# Mutations in a minibinder directed at a UPF0033 domain

The target was a UPF0033 domain-containing protein from Betaproteobacteria, possibly one domain of the full protein.

Target sequence: MSEPHSDETLDVIGLNCPMPILRAKKALAAMEAGKILKVLATDKNAPDDFAAFCRQTGHQLLQVHNGEDGVMQMWVKHR

Starting minibinder, 84 residues: GFEELARAFIRALLAGRKEGALQRAVERVRREARGRYSRREFRRRARRALERAPEPSEDDDEETRDLLRAQRDFYRAAIEALQQ

Here is the predicted structure of the unmutated complex.
């Protein structure tokens, strides 16, 4: 099992819009450019929300992995 | 659908486009909720979204509290706009 590199992990399991994005925004603001945040979420809309967030901020959504347990994993690279 | 309009509103606020955002978002709800069936369905979804929406707390920073209030304001305004 191989997953992308990550520098920090953010757990927003059980949280719904807008909390995953708000938490990710705060986490990324504390990170240096180029660092990668791994996000754990269960809101089924989270991948779309994160894609829009990254597009608006210049961050990069590197990968989305949908686990069979309902936990989505997203890797976001700080611009 | 209604959830997509709600997410678009939140995205606009997160991007800093706050002026007039609520009024524009509610107008989009009115346009997409054409006919009695769509209005009833949109209203039901808005009520459920309001019931499930997180409440602002004193532990949240100002930006977070403002966004959560705005989200709830949108749900309430959408419900009101669709009651006719």
């Amino acid at each position: 099992m191989s997953e992308p590199h990550s520098d920090e992990t953010l757990d927003v399991i059980g949280l719904n819009c807008p909390m995953p994005i708000l938490r990710a925004k705060k986490a990324l603001a504390a990170m240096e450019a180029g660092k990668i945040l791994k996000v754990l979420a269960t809101d089924k809309n989270a991948p779309d929300d994160f894609a829009a967030f990254c597009r608006q901020t210049g961050h990069q959504l590197l990968q989305v992995h949908n686990g069979e347990d309902g936990v989505m994993q997203m890797w976001v690279k700080h611009r | 659908g209604f959830e997509e309009l709600a997410r678009a509103f939140i995205r606009a606020l997160l991007a800093g486009r706050k002026e007039g955002a609520l009024q524009r978002a509610v107008e989009r709800v009115r346009r997409e909720a054409r006919g009695r069936y769509s209005r009833r369905e949109f209203r039901r979804r808005a009520r459920r979204a309001l019931e499930r929406a997180p409440e602002p707390s004193e532990d949240d920073d100002e930006e977070t509290r403002d966004l959560l209030r705005a989200q709830r304001d949108f749900y309430r305004a959408a419900i009101e706009a669709l009651q006719q």

The site centred on a nonpolar patch formed by target Cys17, Pro18, Ile21 and Leu22, bordered by basic Lys25 and Lys26 and by a helix bearing acidic Asp48 and Asp49. All structures and outcomes here were computed rather than measured, and real binding may differ.

In the starting binder, Ile10 and Leu14 of helix 1 covered the patch together with Thr64, Leu67, Leu68 and Gln71 of helix 4. Binder Arg7 and Arg11 paired with target Asp49, while binder Asp61 and Glu63 paired with the lysines. This design was the first incumbent, the running best from which each variant was made and against which it was judged.

## 1. Leu14Asn + Thr64Val + Leu67His

With Leu14Asn + Thr64Val + Leu67His, predicted affinity fell. Binder Leu14 had rested against target Ile21, and Leu67 against Pro18 and Leu22, while binder Thr64 had hydrogen-bonded to target Lys26. The variant could not be placed reliably and was dropped. Polar replacements probably suited the nonpolar patch poorly, and valine lacks threonine's hydroxyl, but these effects were not separated.

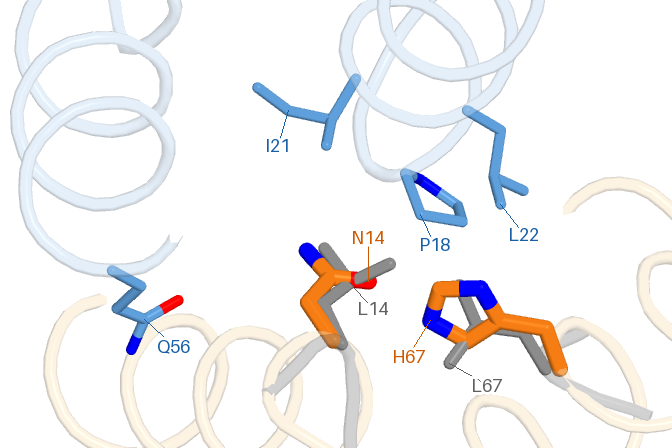
Leu14Asn and Leu67His laid onto the incumbent's pose, with old side chains in gray, new ones in orange, and target Pro18, Ile21, Leu22 and Gln56 in blue. The close-ups each come from a single predicted structure, whose polar contacts are dashed; the description keeps to bonds found in a majority of the models.

## 2. Arg11Lys + Ala15Ser + Gln71Tyr

Arg11Lys + Ala15Ser + Gln71Tyr left predicted affinity about the same. Binder Lys11 still met target Ala52 but lost arginine's salt bridge to Asp49 and hydrogen bond to the Asp48 backbone. Binder Ser15 settled against target Gln56, and binder Tyr71 hydrogen-bonded to the target's Cys17 backbone. Gains and losses, including several elsewhere, may have cancelled. The starting design remained the incumbent.

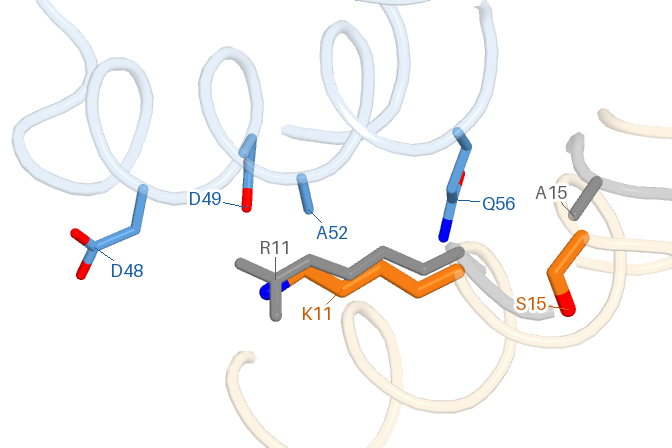
Arg11Lys and Ala15Ser with target Asp48, Asp49, Ala52 and Gln56.

## 3. Arg11His + Asp61Phe + Glu63Arg

Predicted affinity for Arg11His + Asp61Phe + Glu63Arg was lower, and the incumbent stood. The original residues had formed salt bridges with target Asp49, Lys26 and Lys25, respectively, whereas the variant had no dependable pose. Losing these pairs, and bringing a positive charge toward Lys25, plausibly spoiled the charge match.

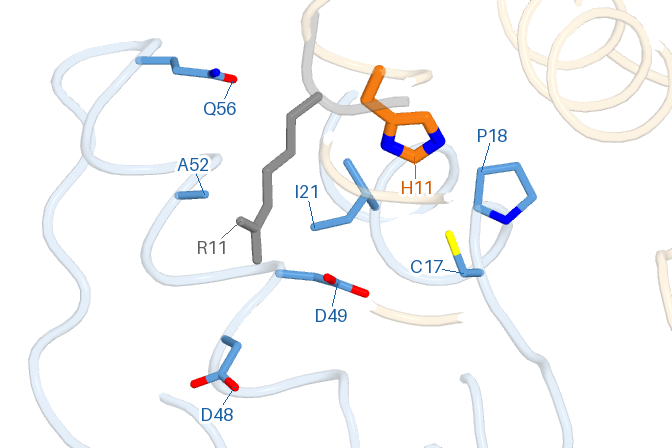
Arg11His laid onto the incumbent's pose, with target residues including Asp48, Asp49 and Ala52.

## 4. Leu67Val

With Leu67Val alone, predicted affinity rose, and the variant became the incumbent. On binder helix 4, valine lay against target Pro18 and Leu22, just as leucine had. The shorter nonpolar side chain may have fitted more comfortably, but the unchanged partners did not explain the gain.

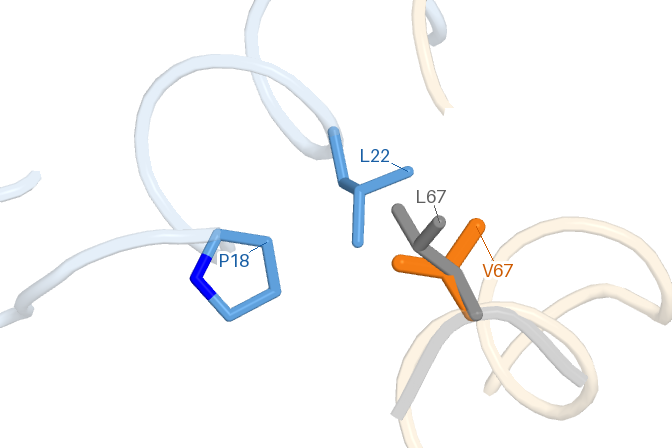
Leu67Val beside target Pro18 and Leu22.

## 5. Arg7Glu + Glu19Phe + Thr64Val

After Arg7Glu + Glu19Phe + Thr64Val, predicted affinity fell sharply. Binder Arg7 had contacted target Asn45 and binder Thr64 target Leu22, while Glu19, in a binder loop, had no consistent partner. The variant's placement was uncertain, and it was discarded. Repulsion between the new glutamate and the target's acidic helix was one possible cause.

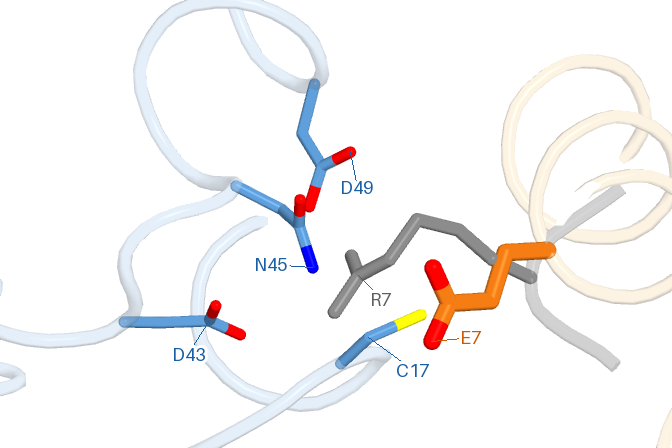
Arg7Glu with target Cys17, Asp43, Asn45 and Asp49.

## 6. Val67Leu + Leu68Ser + Gln71Trp

Val67Leu + Leu68Ser + Gln71Trp gave much lower predicted affinity and was not kept. All three binder positions had bordered target Pro18, with Leu68 also reaching target Met19, and no reliable pose remained. Because the starting design had docked with Leu67, the small polar serine or bulky tryptophan probably added to the cost of that reversion.

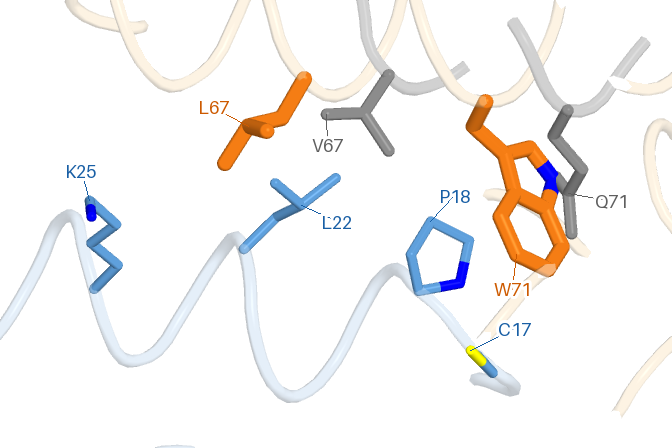
Val67Leu and Gln71Trp with target Cys17, Pro18, Leu22 and Lys25.

## 7. Arg7Ser + Thr64Met + Leu68Glu

For Arg7Ser + Thr64Met + Leu68Glu, predicted affinity was far lower, leaving the incumbent in place. The original side chains had met target Asn45, Leu22 and the Pro18–Met19 pair, respectively, but the new contacts could not be established. Burying glutamate against that nonpolar pair would probably be costly, although either other mutation could have contributed.

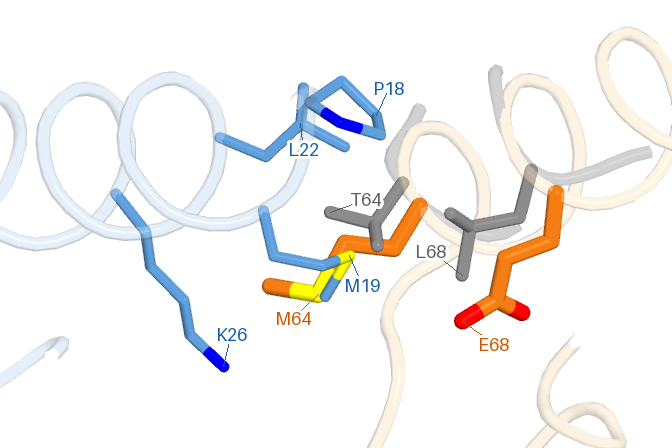
Thr64Met and Leu68Glu with target Pro18, Met19, Leu22 and Lys26.

## 8. Glu51Ala + Val67Leu + Leu68Lys

With Glu51Ala + Val67Leu + Leu68Lys, predicted affinity fell steeply. Glu51, on binder helix 3, had made no lasting target contact, whereas binder Val67 and Leu68 had covered target Pro18, Met19 and Leu22. The variant lacked a trustworthy pose and was set aside. Position 68 seemed to tolerate neither charge, though it was never mutated alone.

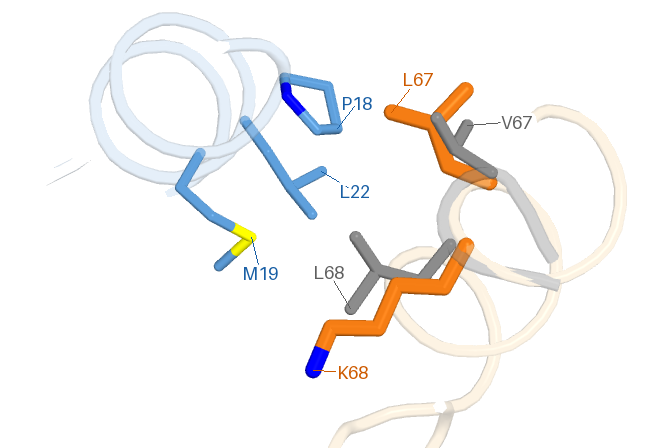
Val67Leu and Leu68Lys with target Pro18, Met19 and Leu22.

## 9. Arg7Thr + Leu14Thr + Glu63Thr

Arg7Thr + Leu14Thr + Glu63Thr had much lower predicted affinity and was rejected. In the incumbent, Arg7 had met target Asn45, Leu14 had covered target Ile21 and Leu22, and Glu63 had paired with target Lys25. No clear binding arrangement emerged for the variant. Short, neutral threonine presumably supplied neither the reach nor the charge these contacts needed.

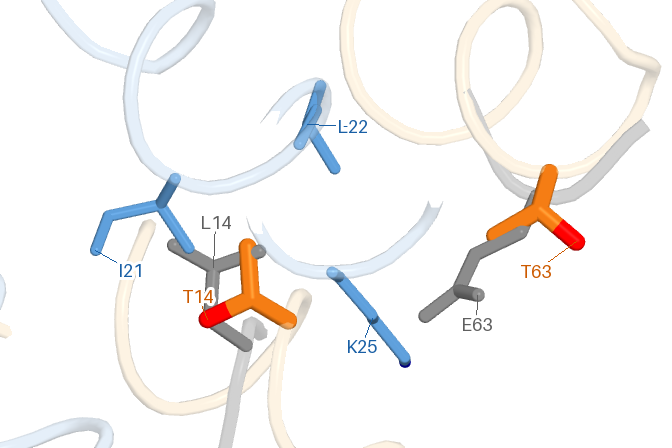
Leu14Thr and Glu63Thr with target Ile21, Leu22 and Lys25.

## 10. Glu3Asp + Ala6Pro + Ala12Tyr

Glu3Asp + Ala6Pro + Ala12Tyr gave higher predicted affinity, and all three mutations were carried forward. None of these binder positions had steadily engaged the target before. Now Pro6 lay against target Cys17 and Asp3 grazed target Asn45, while Tyr12 still had no regular partner. Proline is often tolerated near the start of a helix, and its ring may have supplied useful nonpolar contact.

The pose also shifted. Binder Arg7 left target Asn45 for a salt bridge with Asp48, and binder Phe9 and Ile10 gained contact with target Pro18 and Asp49, respectively. Binder Arg11 lost its bridge to Asp49, and binder Leu14 left target Ile21, now lying against Ala52, Phe53 and Gln56. No single mutation could be credited.

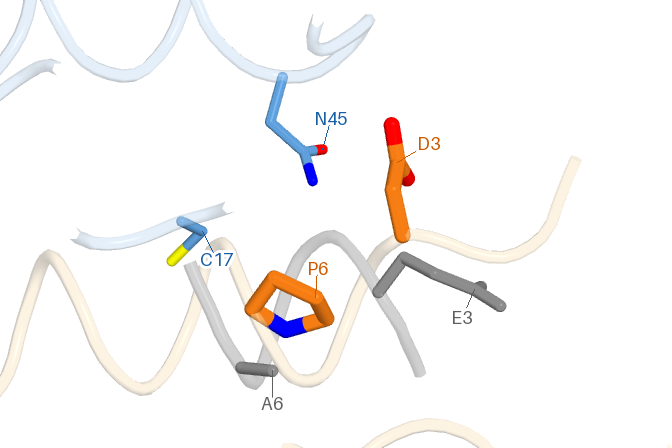
Ala6Pro and Glu3Asp with target Cys17 and Asn45, the old binder laid onto the new pose.

## 11. Asp3Asn + Phe9Met + Leu68Trp

After Asp3Asn + Phe9Met + Leu68Trp, predicted affinity fell greatly, so the incumbent was retained. Binder Phe9 and Leu68 had both rested on target Pro18, while Asp3 was peripheral. The variant could not be positioned with confidence. Losing the aromatic ring against proline, or crowding target Pro18 and Met19 with tryptophan, might have been responsible.

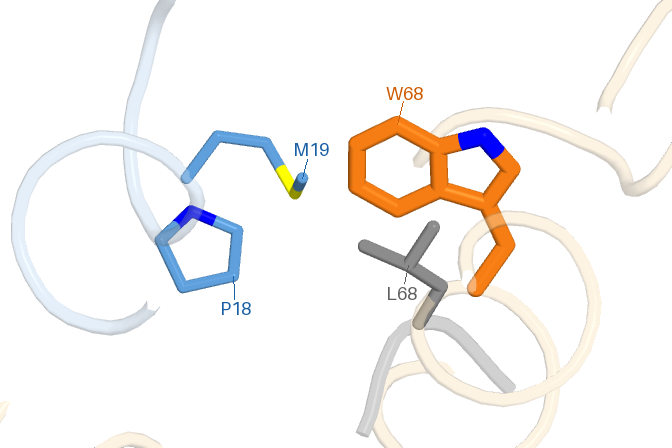
Leu68Trp with target Pro18 and Met19.

## 12. Asp3Glu + Leu14Ala + Glu63Leu

Predicted affinity for Asp3Glu + Leu14Ala + Glu63Leu was far lower, and the variant, which had no dependable pose, was dropped. Alanine probably could not fill the space binder Leu14 had occupied against target Ala52, Phe53 and Gln56, and leucine could not reproduce the salt bridge from binder Glu63 to target Lys25. The mutation near target Asn45 preserved charge.

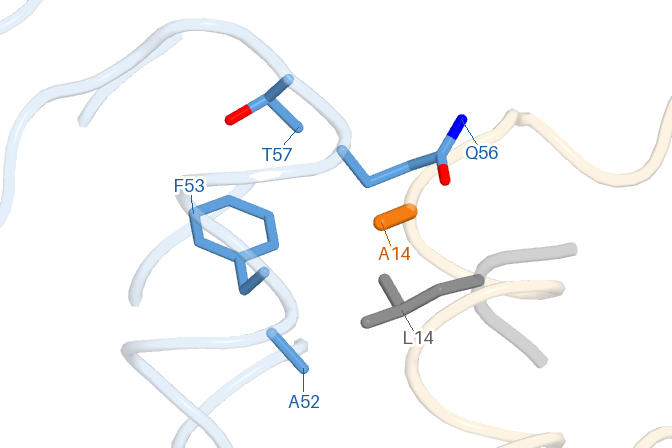
Leu14Ala with target Ala52, Phe53, Gln56 and Thr57.

## 13. Glu63Trp + Thr64Ile + Leu68Met

With Glu63Trp + Thr64Ile + Leu68Met, predicted affinity fell sharply, and the incumbent stayed. Binder Trp63 lay against target Leu22, replacing the salt bridge to Lys25. Binder position 64 lost its steady contact with target Met19, as did position 68 with Pro18 and Met19. Nonpolar character alone was apparently insufficient on helix 4, where shape and charge probably mattered too.

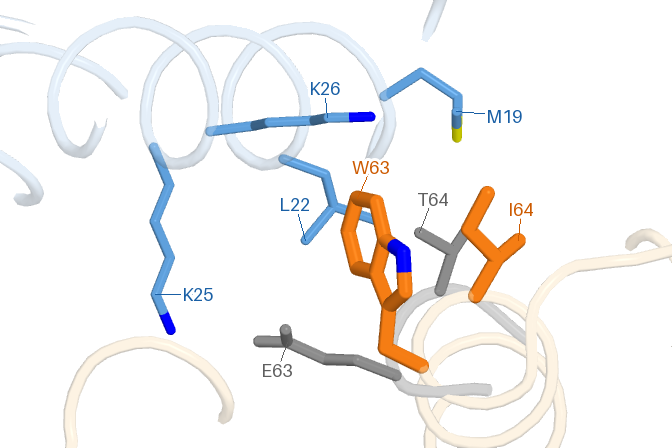
Thr64Ile and Glu63Trp with target Met19, Leu22, Lys25 and Lys26.

## 14. Asp3Glu

Asp3Glu alone left predicted affinity essentially unchanged, and Asp3 was kept. The longer side chain made fuller contact with target Asn45, while binder Leu14 lost touch with target Gln56. This neutral reversion suggested that the gain in variant 10 and the loss in variant 12 came mainly from their other mutations.

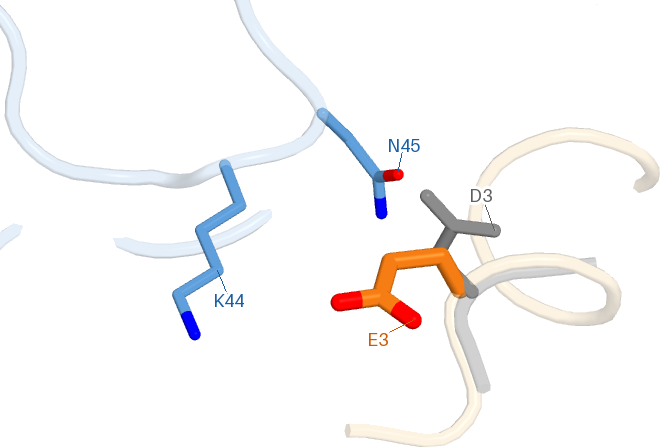
Asp3Glu with target Lys44 and Asn45.

## 15. Leu14Pro

Leu14Pro gave much lower predicted affinity and was not adopted. Binder Leu14 had leaned on target Ala52, Phe53 and Gln56, but with proline the placement became unreliable. Proline has less reach and no backbone amide hydrogen, so it may have both removed nonpolar contact and distorted helix 1.

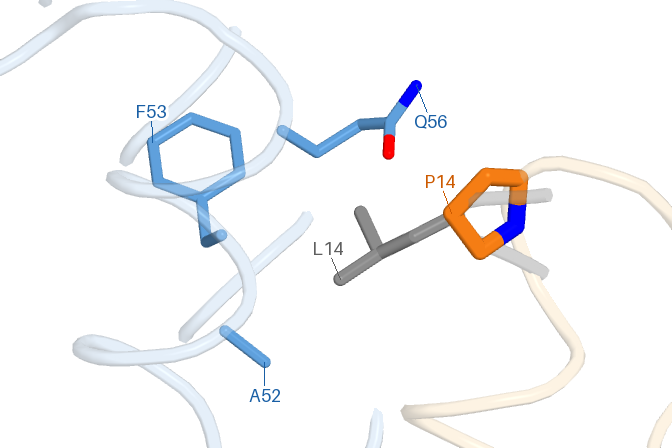
Leu14Pro laid onto the incumbent's pose, with target Ala52, Phe53 and Gln56.

## 16. Pro6Trp

With Pro6Trp, predicted affinity fell steeply, and proline was retained. Its compact ring had sat against target Cys17, whereas the tryptophan variant found no convincing pose. Since alanine had also allowed docking, binder position 6 seemed to have room only for a small side chain.

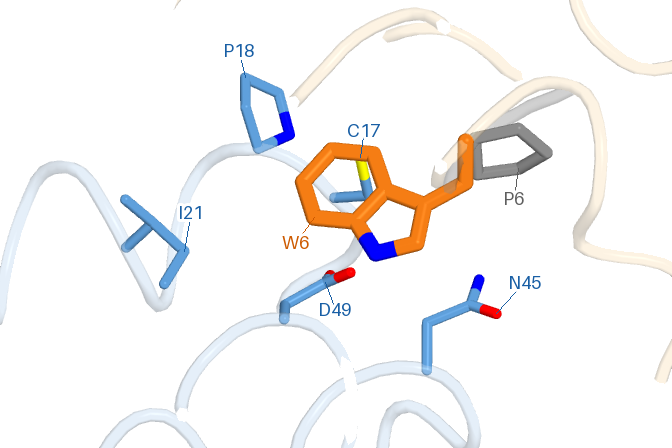
Pro6Trp laid onto the incumbent's pose, with target Cys17, Pro18, Ile21, Asn45 and Asp49.

## 17. Leu5Phe + Arg47Glu + Glu58Pro

After Leu5Phe + Arg47Glu + Glu58Pro, predicted affinity rose greatly, making this variant the incumbent. The positions, in binder helix 1, helix 3 and a loop, had no persistent target contact before or after. Elsewhere, binder Pro54 gained contact with target Asn16 and Cys17, and binder Leu14 lost contact with target Gln56. Pro58 may have stiffened the loop bearing Pro54, but the contacts did not reveal which mutation mattered.

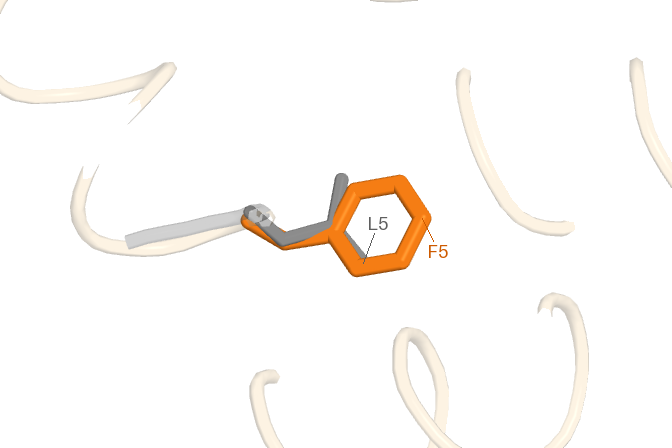
Leu5Phe, with no target residue near enough to be drawn.

## The best design and what the target favored

Variant 17 was the best overall, with far higher predicted affinity than the start and a confidently modelled interface. It carried Glu3Asp + Leu5Phe + Ala6Pro + Ala12Tyr + Arg47Glu + Glu58Pro + Leu67Val.

Final sequence: GFDEFPRAFIRYLLAGRKEGALQRAVERVRREARGRYSRREFRRRAERALERAPEPSPDDDEETRDVLRAQRDFYRAAIEALQQ

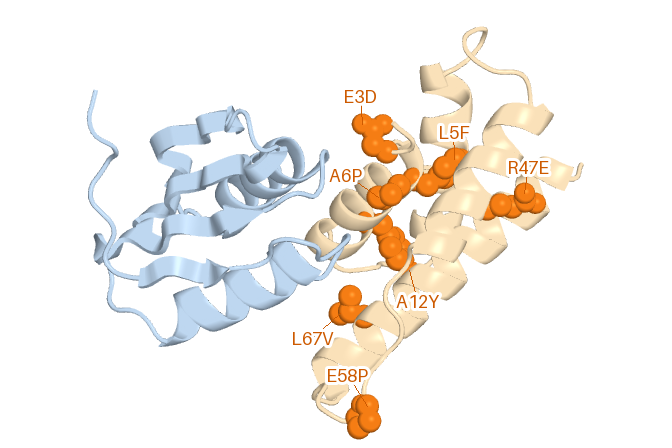
The whole final complex, with the target in pale blue, the binder in pale orange, and side chains differing from the start as orange spheres.

The predictions favored a closely fitted nonpolar surface around target Cys17, Pro18, Met19, Ile21 and Leu22. The binder supplied it with compact Pro6 and Val67, aromatic Phe9, aliphatic Ile10 and Leu68, and Pro54 and Thr64, while its Leu14 covered target Ala52 and Phe53. Single mutations supported the choices at positions 6, 14 and 67; the others rested on modelled contacts or combined mutations.

Around this core, the favored design matched charges, pairing binder Arg7, Asp61 and Glu63 with target Asp48, Lys26 and Lys25, respectively. Binder Gln71 hydrogen-bonded to the target's Cys17 backbone, and binder position 3 accepted either acidic residue.

The predictions disfavored tryptophan at binder position 6 and proline at 14. Less certainly, they also disfavored small or polar residues at 14, polar, charged or oversized residues at 68, and loss of the complementary charges at 7 and 63.